A phenylalanine just after a proline stands out on the target, a DUF3662 domain-containing protein from Chloroflexota. It belongs to a largely hydrophobic helical stretch, and the starting helical minibinder surrounded it with side chains from its first two helices. Every structure and outcome here was computed rather than measured, so the effects on binding are at best a model's reasonable guesses.

Target sequence: MNPLNHLENQIERLVESPFKRLFKTRLHPADLAKALAAAMENRQRSDGQGGFIAPGVYQIALSEDDYQFLHQKSDLNEEIAALKRYLDGLLLETGGRTENGLRISIQPRSGLLRGQIEITNDQ

Starting binder sequence: NKIRFRLRLFRMVFYVLLLAKFYLKYAKEIKKNPDKADKEEIKIAIEVIEELIKILKSLKKELKDSDHKKAVKKVEKIIDELEENLEDLKEMLK

Computed backbone of the complex, before any changes:
Amino acid sequence: MNPLNHLENQIERLVESPFKRLFKTRLHPADLAKALAAAMENRQRSDGQGGFIAPGVYQIALSEDDYQFLHQKSDLNEEIAALKRYLDGLLLETGGRTENGLRISIQPRSGLLRGQIEITNDQ
Amino acid sequence: NKIRFRLRLFRMVFYVLLLAKFYLKYAKEIKKNPDKADKEEIKIAIEVIEELIKILKSLKKELKDSDHKKAVKKVEKIIDELEENLEDLKEMLK
């Protein structure tokens, strides 16, 4: 069935829109959400009962510049809470769970380029 | 696989909802301060919002076909807000 492939392509083209280029945003809050969802999907395992188990701890690393930009433009605690609600909603709607609850952190890390998002899990 | 289909579908739904909320906030800021947004920016915002509405309507169909009624209602509400703000932005170009 190809409807999801077509939709995914439409979303990709939308993300490359002139609006994003016009505002010259290096890191959009939705980029963090996209990276988290991908990390969850790529690192999940079946629970054998029609659901899945995903990592509960996500450590987001950003470049110093991107971290300072995000910190100046928003309340990081509110940003983390919004990302948590996003992942909680996704888990609820898809039948997923975590073994140790959901925790998200954002920290700067040297050696990362602008626009890079690195996500690690405690386990 | 039923789990992979559900994950993929809801990943797209929630991601597009985040994008839509961002552009709704942007549209509200333009309406509050119309002198600070040039007409080219308004035209680009209209283009993006129109495409968001198309994508959300397609996602709504997939959610209906999969019997996800709460998600359908959430998507419908955002489509309505986007359509309302789209009309406002188009009026600003006249």
């Amino acid at each position: 069935m190809n409807p999801l492939n077509h939709l995914e392509n439409q979303i990709e083209r939308l993300v490359e829109s002139p609006f994003k280029r016009l505002f010259k945003t290096r890191l959009h809050p939705a980029d963090l959400a996209k990276a988290l969802a991908a990390a969850m999907e790529n690192r999940q395992r079946s629970d054998g009962q029609g659901g899945f188990i995903a990592p509960g701890v996500y450590q987001i690393a950003l470049s110093e510049d991107d971290y300072q930009f995000l910190h100046q433009k928003s309340d990081l605690n509110e940003e983390i809470a919004a990302l948590k609600r996003y992942l909680d909603g996704l888990l609820l709607e898809t039948g997923g769970r975590t073994e140790n609850g959901l925790r998200i952190s954002i920290q700067p890390r040297s050696g990362l380029l602008r626009g890079q998002i690195e996500i690690t899990n405690d386990q | 696989n039923k789990i992979r289909f559900r994950l993929r579908l809801f990943r797209m739904v929630f991601y597009v909802l985040l994008l839509a909320k961002f552009y709704l906030k942007y549209a509200k800021e333009i309406k509050k301060n119309p002198d600070k947004a040039d007409k080219e920016e308004i035209k680009i915002a209209i283009e993006v919002i129109e495409e968001l509405i198309k994508i959300l309507k397609s996602l709504k169909k997939e959610l209906k076909d999969s019997d996800h009624k709460k998600a359908v209602k959430k998507v419908e509400k955002i489509i309505d807000e986007l359509e309302e703000n789209l009309e406002d932005l188009k009026e600003m170009l006249k």

Each mutant was made from, and compared with, the template, meaning the best design up to that point. All substitutions were in the binder.

F14->V/I55->R was predicted to be severely damaging, and the mutant could not be placed reliably on the target. In the template, binder F14 lay against target Y86, G89 and E93, while binder I55 met target Q10, I11 and L14. Either shrinking the aromatic side chain or bringing a charge into the greasy patch could have been responsible.

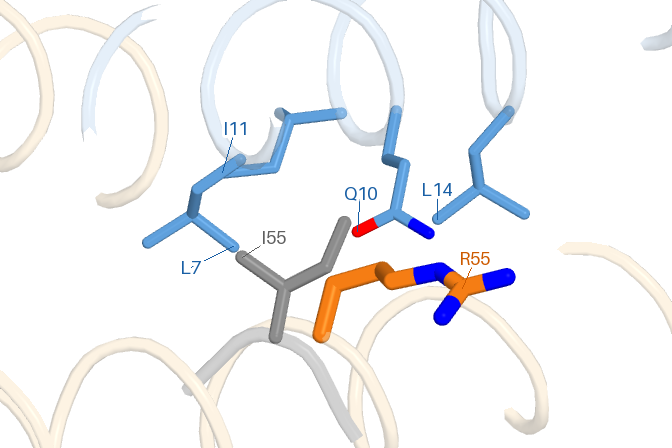
I55->R beside target L7, Q10, I11 and L14, with the old side chain gray, the new one orange and target residues blue. In every panel, a dashed line is a polar contact in that particular model; a bond that most other predictions lack is treated as absent in the text.

F5->Q/Y23->K left predicted affinity about the same. On the binder's first helix, the glutamine only grazed target L4, where the phenylalanine had rested, and the lysine kept the tyrosine's contact with target F19 while adding L22. Neither ring seemed essential, but the template was kept.

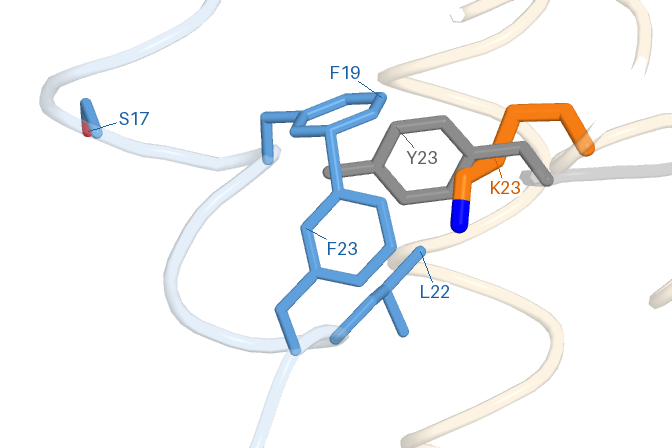
Y23->K with target F19, L22 and F23.

L19->W was predicted to be tolerated, with no real gain. The tryptophan turned a marginal contact into packing against target V15, E16, F19 and A30. However, binder V48 and L52 both lost target L14, so the added bulk may have merely traded one contact for another.

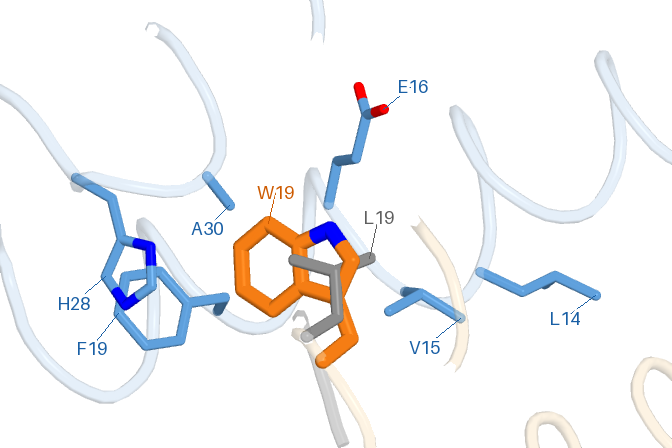
L19->W among target L14, V15, E16, F19 and A30.

With L18->F/S58->V, the modelled interface deteriorated. The leucine had only brushed target A33, whereas the phenylalanine reached P29, A30, A33, A82, L83 and Y86. On the second helix, the valine touched target L7 as the serine had. These contacts did not explain the decline.

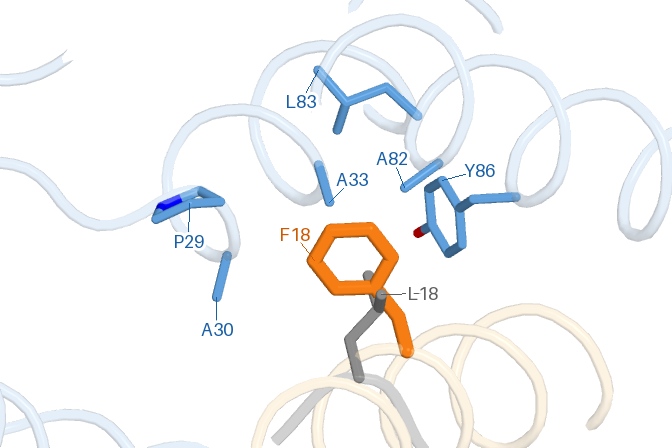
L18->F with target P29, A30, A33, A82, L83 and Y86.

R8->Q/L18->F came out level with the template by the score. The glutamine gave up the arginine's salt bridge to target E8 but formed hydrogen bonds to target N2, N5 and E8 and stayed against L4, which plausibly compensated. The phenylalanine entered much the same pocket as before, and the pair was not adopted.

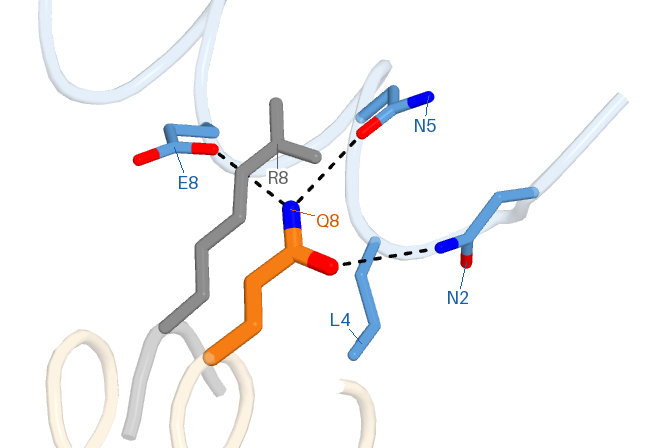
R8->Q near target N2, L4, N5 and E8.

Predicted affinity decreased with L7->Y/L59->N. The tyrosine added target L90 to the leucine's contact with T94, and the asparagine remained beside target L7, a poorer chemical match for a polar amide. Binder R8 also lost its hydrogen bond to target N5, and binder I55 slipped off target I11. The cost could not be assigned to either substitution alone.

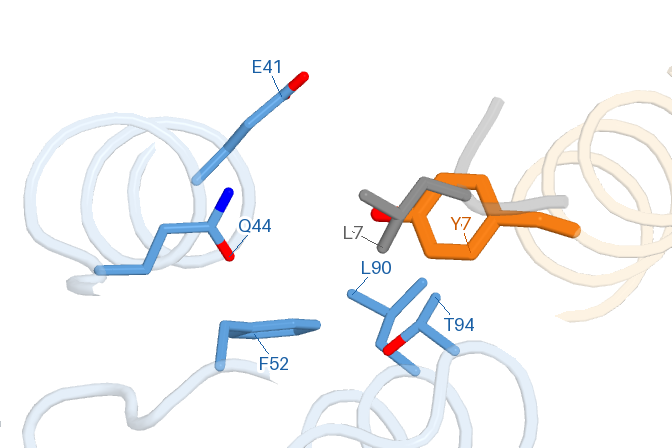
L7->Y with target E41, F52, L90 and T94.

F10->K/V16->W was far inferior by the score and gave no trustworthy binding pose. Binder F10 had leaned on target E93, and binder V16 on target I11. A lysine might be expected to suit the glutamate, but a tryptophan may have been too large for the valine's space. The two effects were not separated.

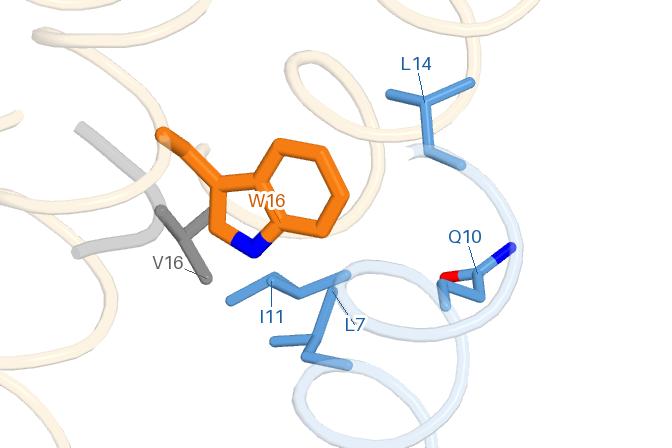
V16->W beside target L7, Q10, I11 and L14.

For R8->Q/F10->L, predicted affinity was lower. The glutamine made the same hydrogen bonds as before, but the leucine had no stable partner, and target E93 lost both the ring at binder position 10 and its contact with binder F14. Because R8->Q had appeared in a neutral mutant, F10->L was the likelier cause, though this was not isolated.

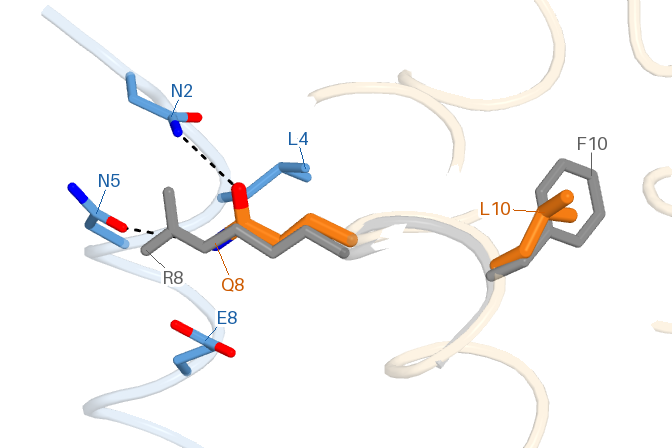
R8->Q/F10->L with target N2, L4, N5 and E8, the old binder superimposed on the new pose.

The modelled interface deteriorated sharply with V16->F/E62->S. The phenylalanine failed to keep the valine's contact with target I11, and neighboring binder Y15 lost target I11 and V15. The serine left target P3 and only skimmed L7. Both mutants with a large ring at binder position 16 had now fared badly, suggesting limited room, although each carried a second substitution.

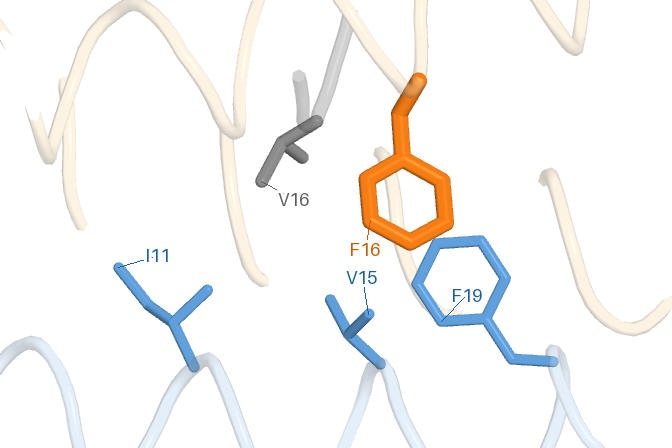
V16->F near target I11, V15 and F19.

L9->V was predicted to be damaging. Both side chains made only a faint contact with target L4, but further along the helix, binder F10 moved onto target Y86, G89 and L90 while binder F14 lost G89 and E93. The shorter, branched side chain may have acted indirectly, by changing how the helix sat.

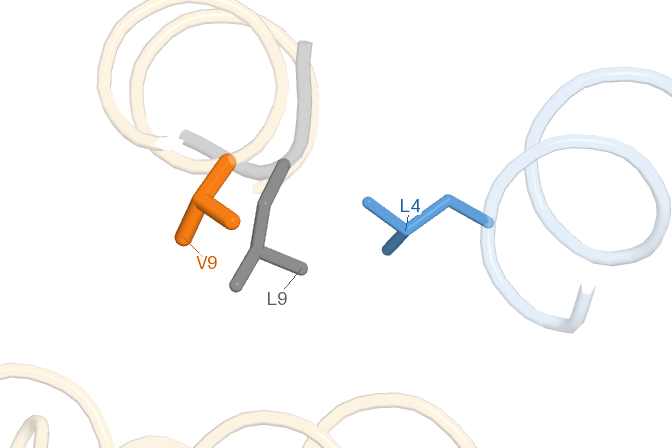
L9->V and target L4, with the old binder overlaid on the new pose.

Y26->K raised predicted affinity greatly and became the template. The tyrosine had touched target F19 and F23, whereas the lysine lay along L22 and F23. Nearby, binder L19 gained target V15, and on the second helix binder A45 and E47 gained target L22 and P18. Some contacts were lost, including binder Y23 with target F19. A flexible lysine can offer its hydrocarbon stem while keeping its charge in water, and replacing the rigid ring may have let both helices settle better.

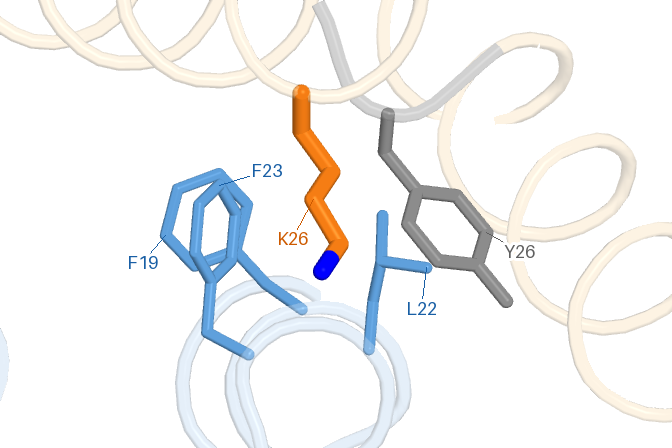
Y26->K against target F19, L22 and F23.

F5->V/E62->Y was inferior by the score. The valine no longer held target L4, which the tyrosine now touched in place of the glutamate's partner, P3. Further along the second helix, binder E47 lost target P18 and its salt bridge to target R21, and binder V48 lost target F19. Those distant losses may have outweighed the new contact.

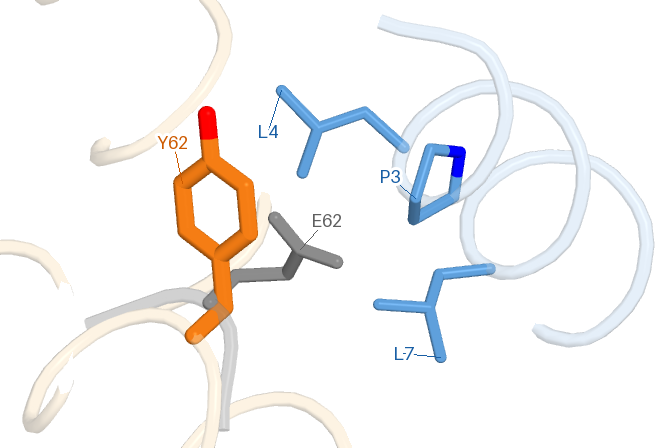
E62->Y beside target P3, L4 and L7.

With K21->R, predicted affinity decreased steeply. The lysine had sat near the like charge of target R85, and the arginine kept that positive charge without finding a steady partner. Binder L19 lost target V15 and binder A45 lost target L22, undoing gains that had come with K26. Why so conservative a substitution had this effect was unclear.

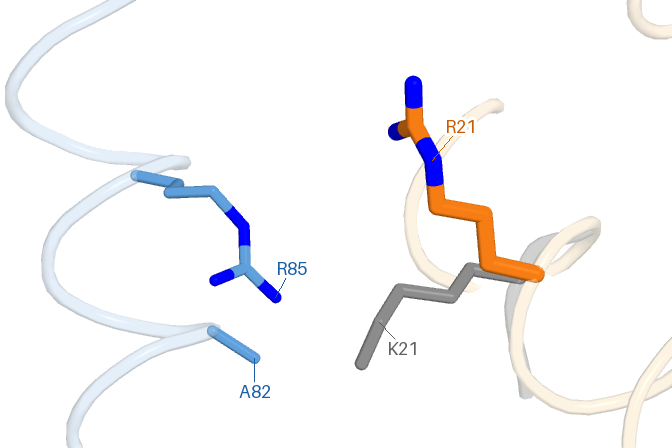
K21->R near target A82 and R85.

The modelled interface improved with M12->L/E51->M, and both substitutions were carried forward. On the first helix, the leucine kept target L4, E8 and I11 but not L7. On the second, the glutamate had made little contact with target Q10 and L14, whereas the methionine spread over R13, L14 and P18, a mostly nonpolar surface that plausibly suited it better. Binder Y15 also gained a backbone hydrogen bond with target Y86, which binder L18 now touched. Neither substitution was tested alone.

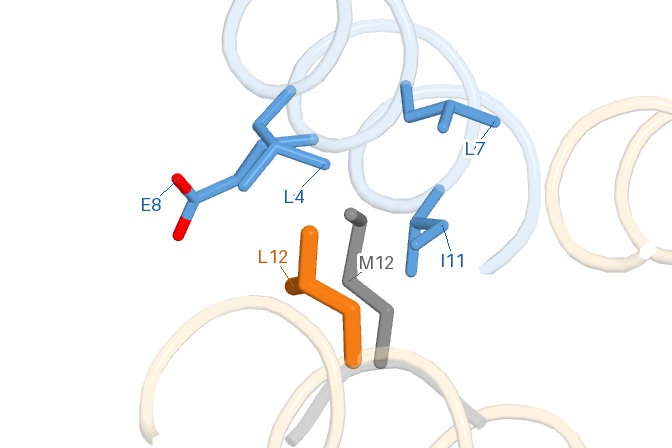
M12->L among target L4, L7, E8 and I11.

L9->Y/E62->L gave much lower predicted affinity. The tyrosine stayed on target L4, and the leucine added L4 to the glutamate's contact with P3. Meanwhile binder I3, L7 and L12 lost target G50, L90 and I11, respectively. Extra bulk around target L4 may have displaced the start of the first helix.

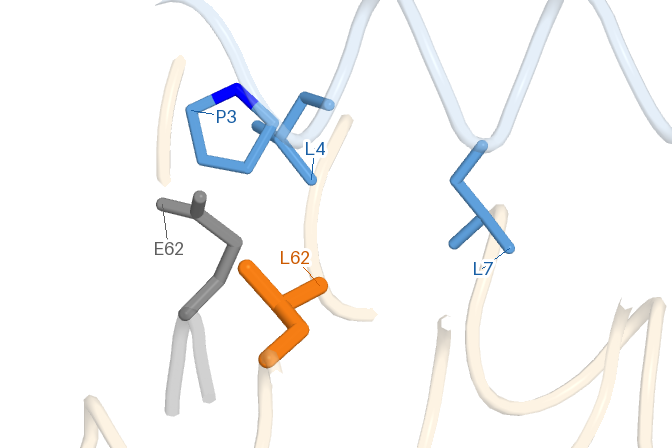
L9->Y/E62->L, showing E62->L with target P3, L4 and L7.

L18->F, now on its own, was predicted to be strongly damaging. In this template the leucine already rested on target A30 and Y86. The ring additionally reached P29, A33, A82 and L83, but binder Y15 lost its backbone hydrogen bond with target Y86, and binder I3 and L7 lost target F52 and L90. Filling this pocket had helped in none of the mutants, and here it apparently disturbed an established fit.

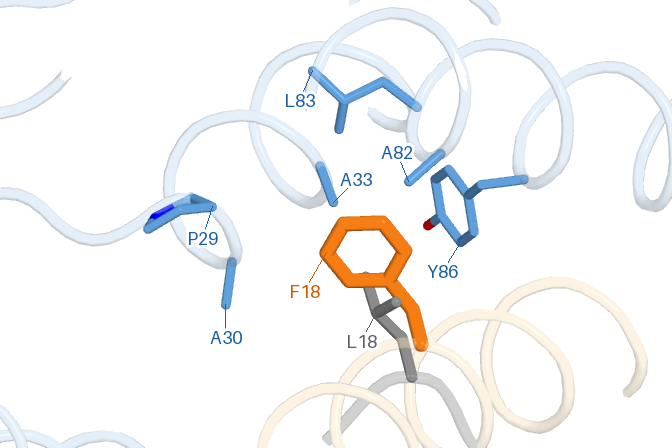
L18->F surrounded by target P29, A30, A33, A82, L83 and Y86.

A71->I lowered predicted affinity. Neither side chain, on the binder's third helix, made lasting contact with the target, yet binder M51 lost target P18. An effect on the binder's internal packing was possible, but the contacts did not establish one.

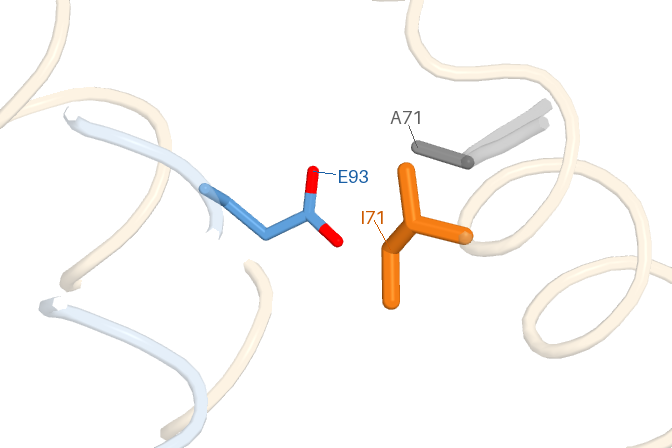
A71->I with target E93.

F22->E was predicted to be tolerated and left the template in place. The glutamate kept target H28 and exchanged A30 for F23, while binder R11 gained target A38 and binder M51 lost target P18. This position evidently did not require an aromatic ring.

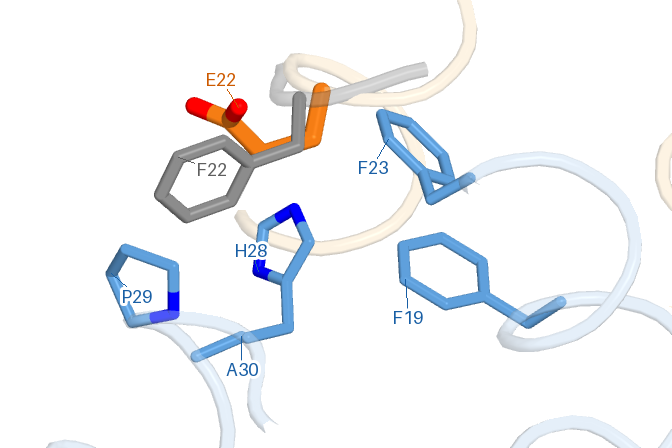
F22->E near target F19, F23, H28 and A30.

The best design overall carried M12->L/Y26->K/E51->M. It was far superior to the starting binder by the score, and its interface was predicted with confidence.

Final binder sequence: NKIRFRLRLFRLVFYVLLLAKFYLKKAKEIKKNPDKADKEEIKIAIEVIEMLIKILKSLKKELKDSDHKKAVKKVEKIIDELEENLEDLKEMLK

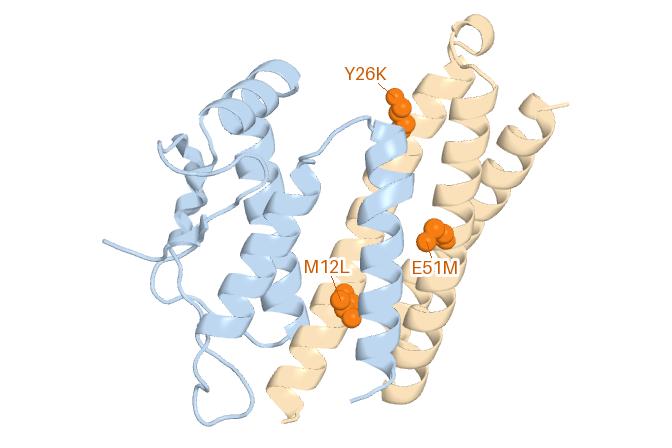
The whole final complex, with the target pale blue, the binder pale orange and the side chains that differ from the start as orange spheres.

The predictions favored two helices covering the target's hydrophobic run of L4, L7, I11, L14, V15, P18, F19 and L22 with mostly aliphatic side chains. These were binder L12, V16 and L19 on the first helix and I44, V48, M51, L52, I55 and L59 on the second. The clearest single gain came from lysine in place of tyrosine at binder position 26, beside target L22 and F23.

Aromatic binder residues F10, F14 and Y15 covered the adjoining surface around target Y86, G89, L90 and E93, with leucine preferred at binder position 18. Salt bridges complemented the packing: binder R8 with target E8, binder R11 with target E8 and E41, and binder E40 and E47 with target R21. Binder positions 22 and 23 appeared to accept charged side chains.

The predictions argued against phenylalanine at binder position 18, valine at 9, arginine at 21 and isoleucine at 71. With less certainty, since the substitutions came in pairs, they also disfavored large rings at 16, removing the rings at 10 or 14, polar residues at 55 or 59, and replacing E62. Above all, they favored side chains that let both helices stay seated, since a larger residue that reached more of the target often cost contacts elsewhere.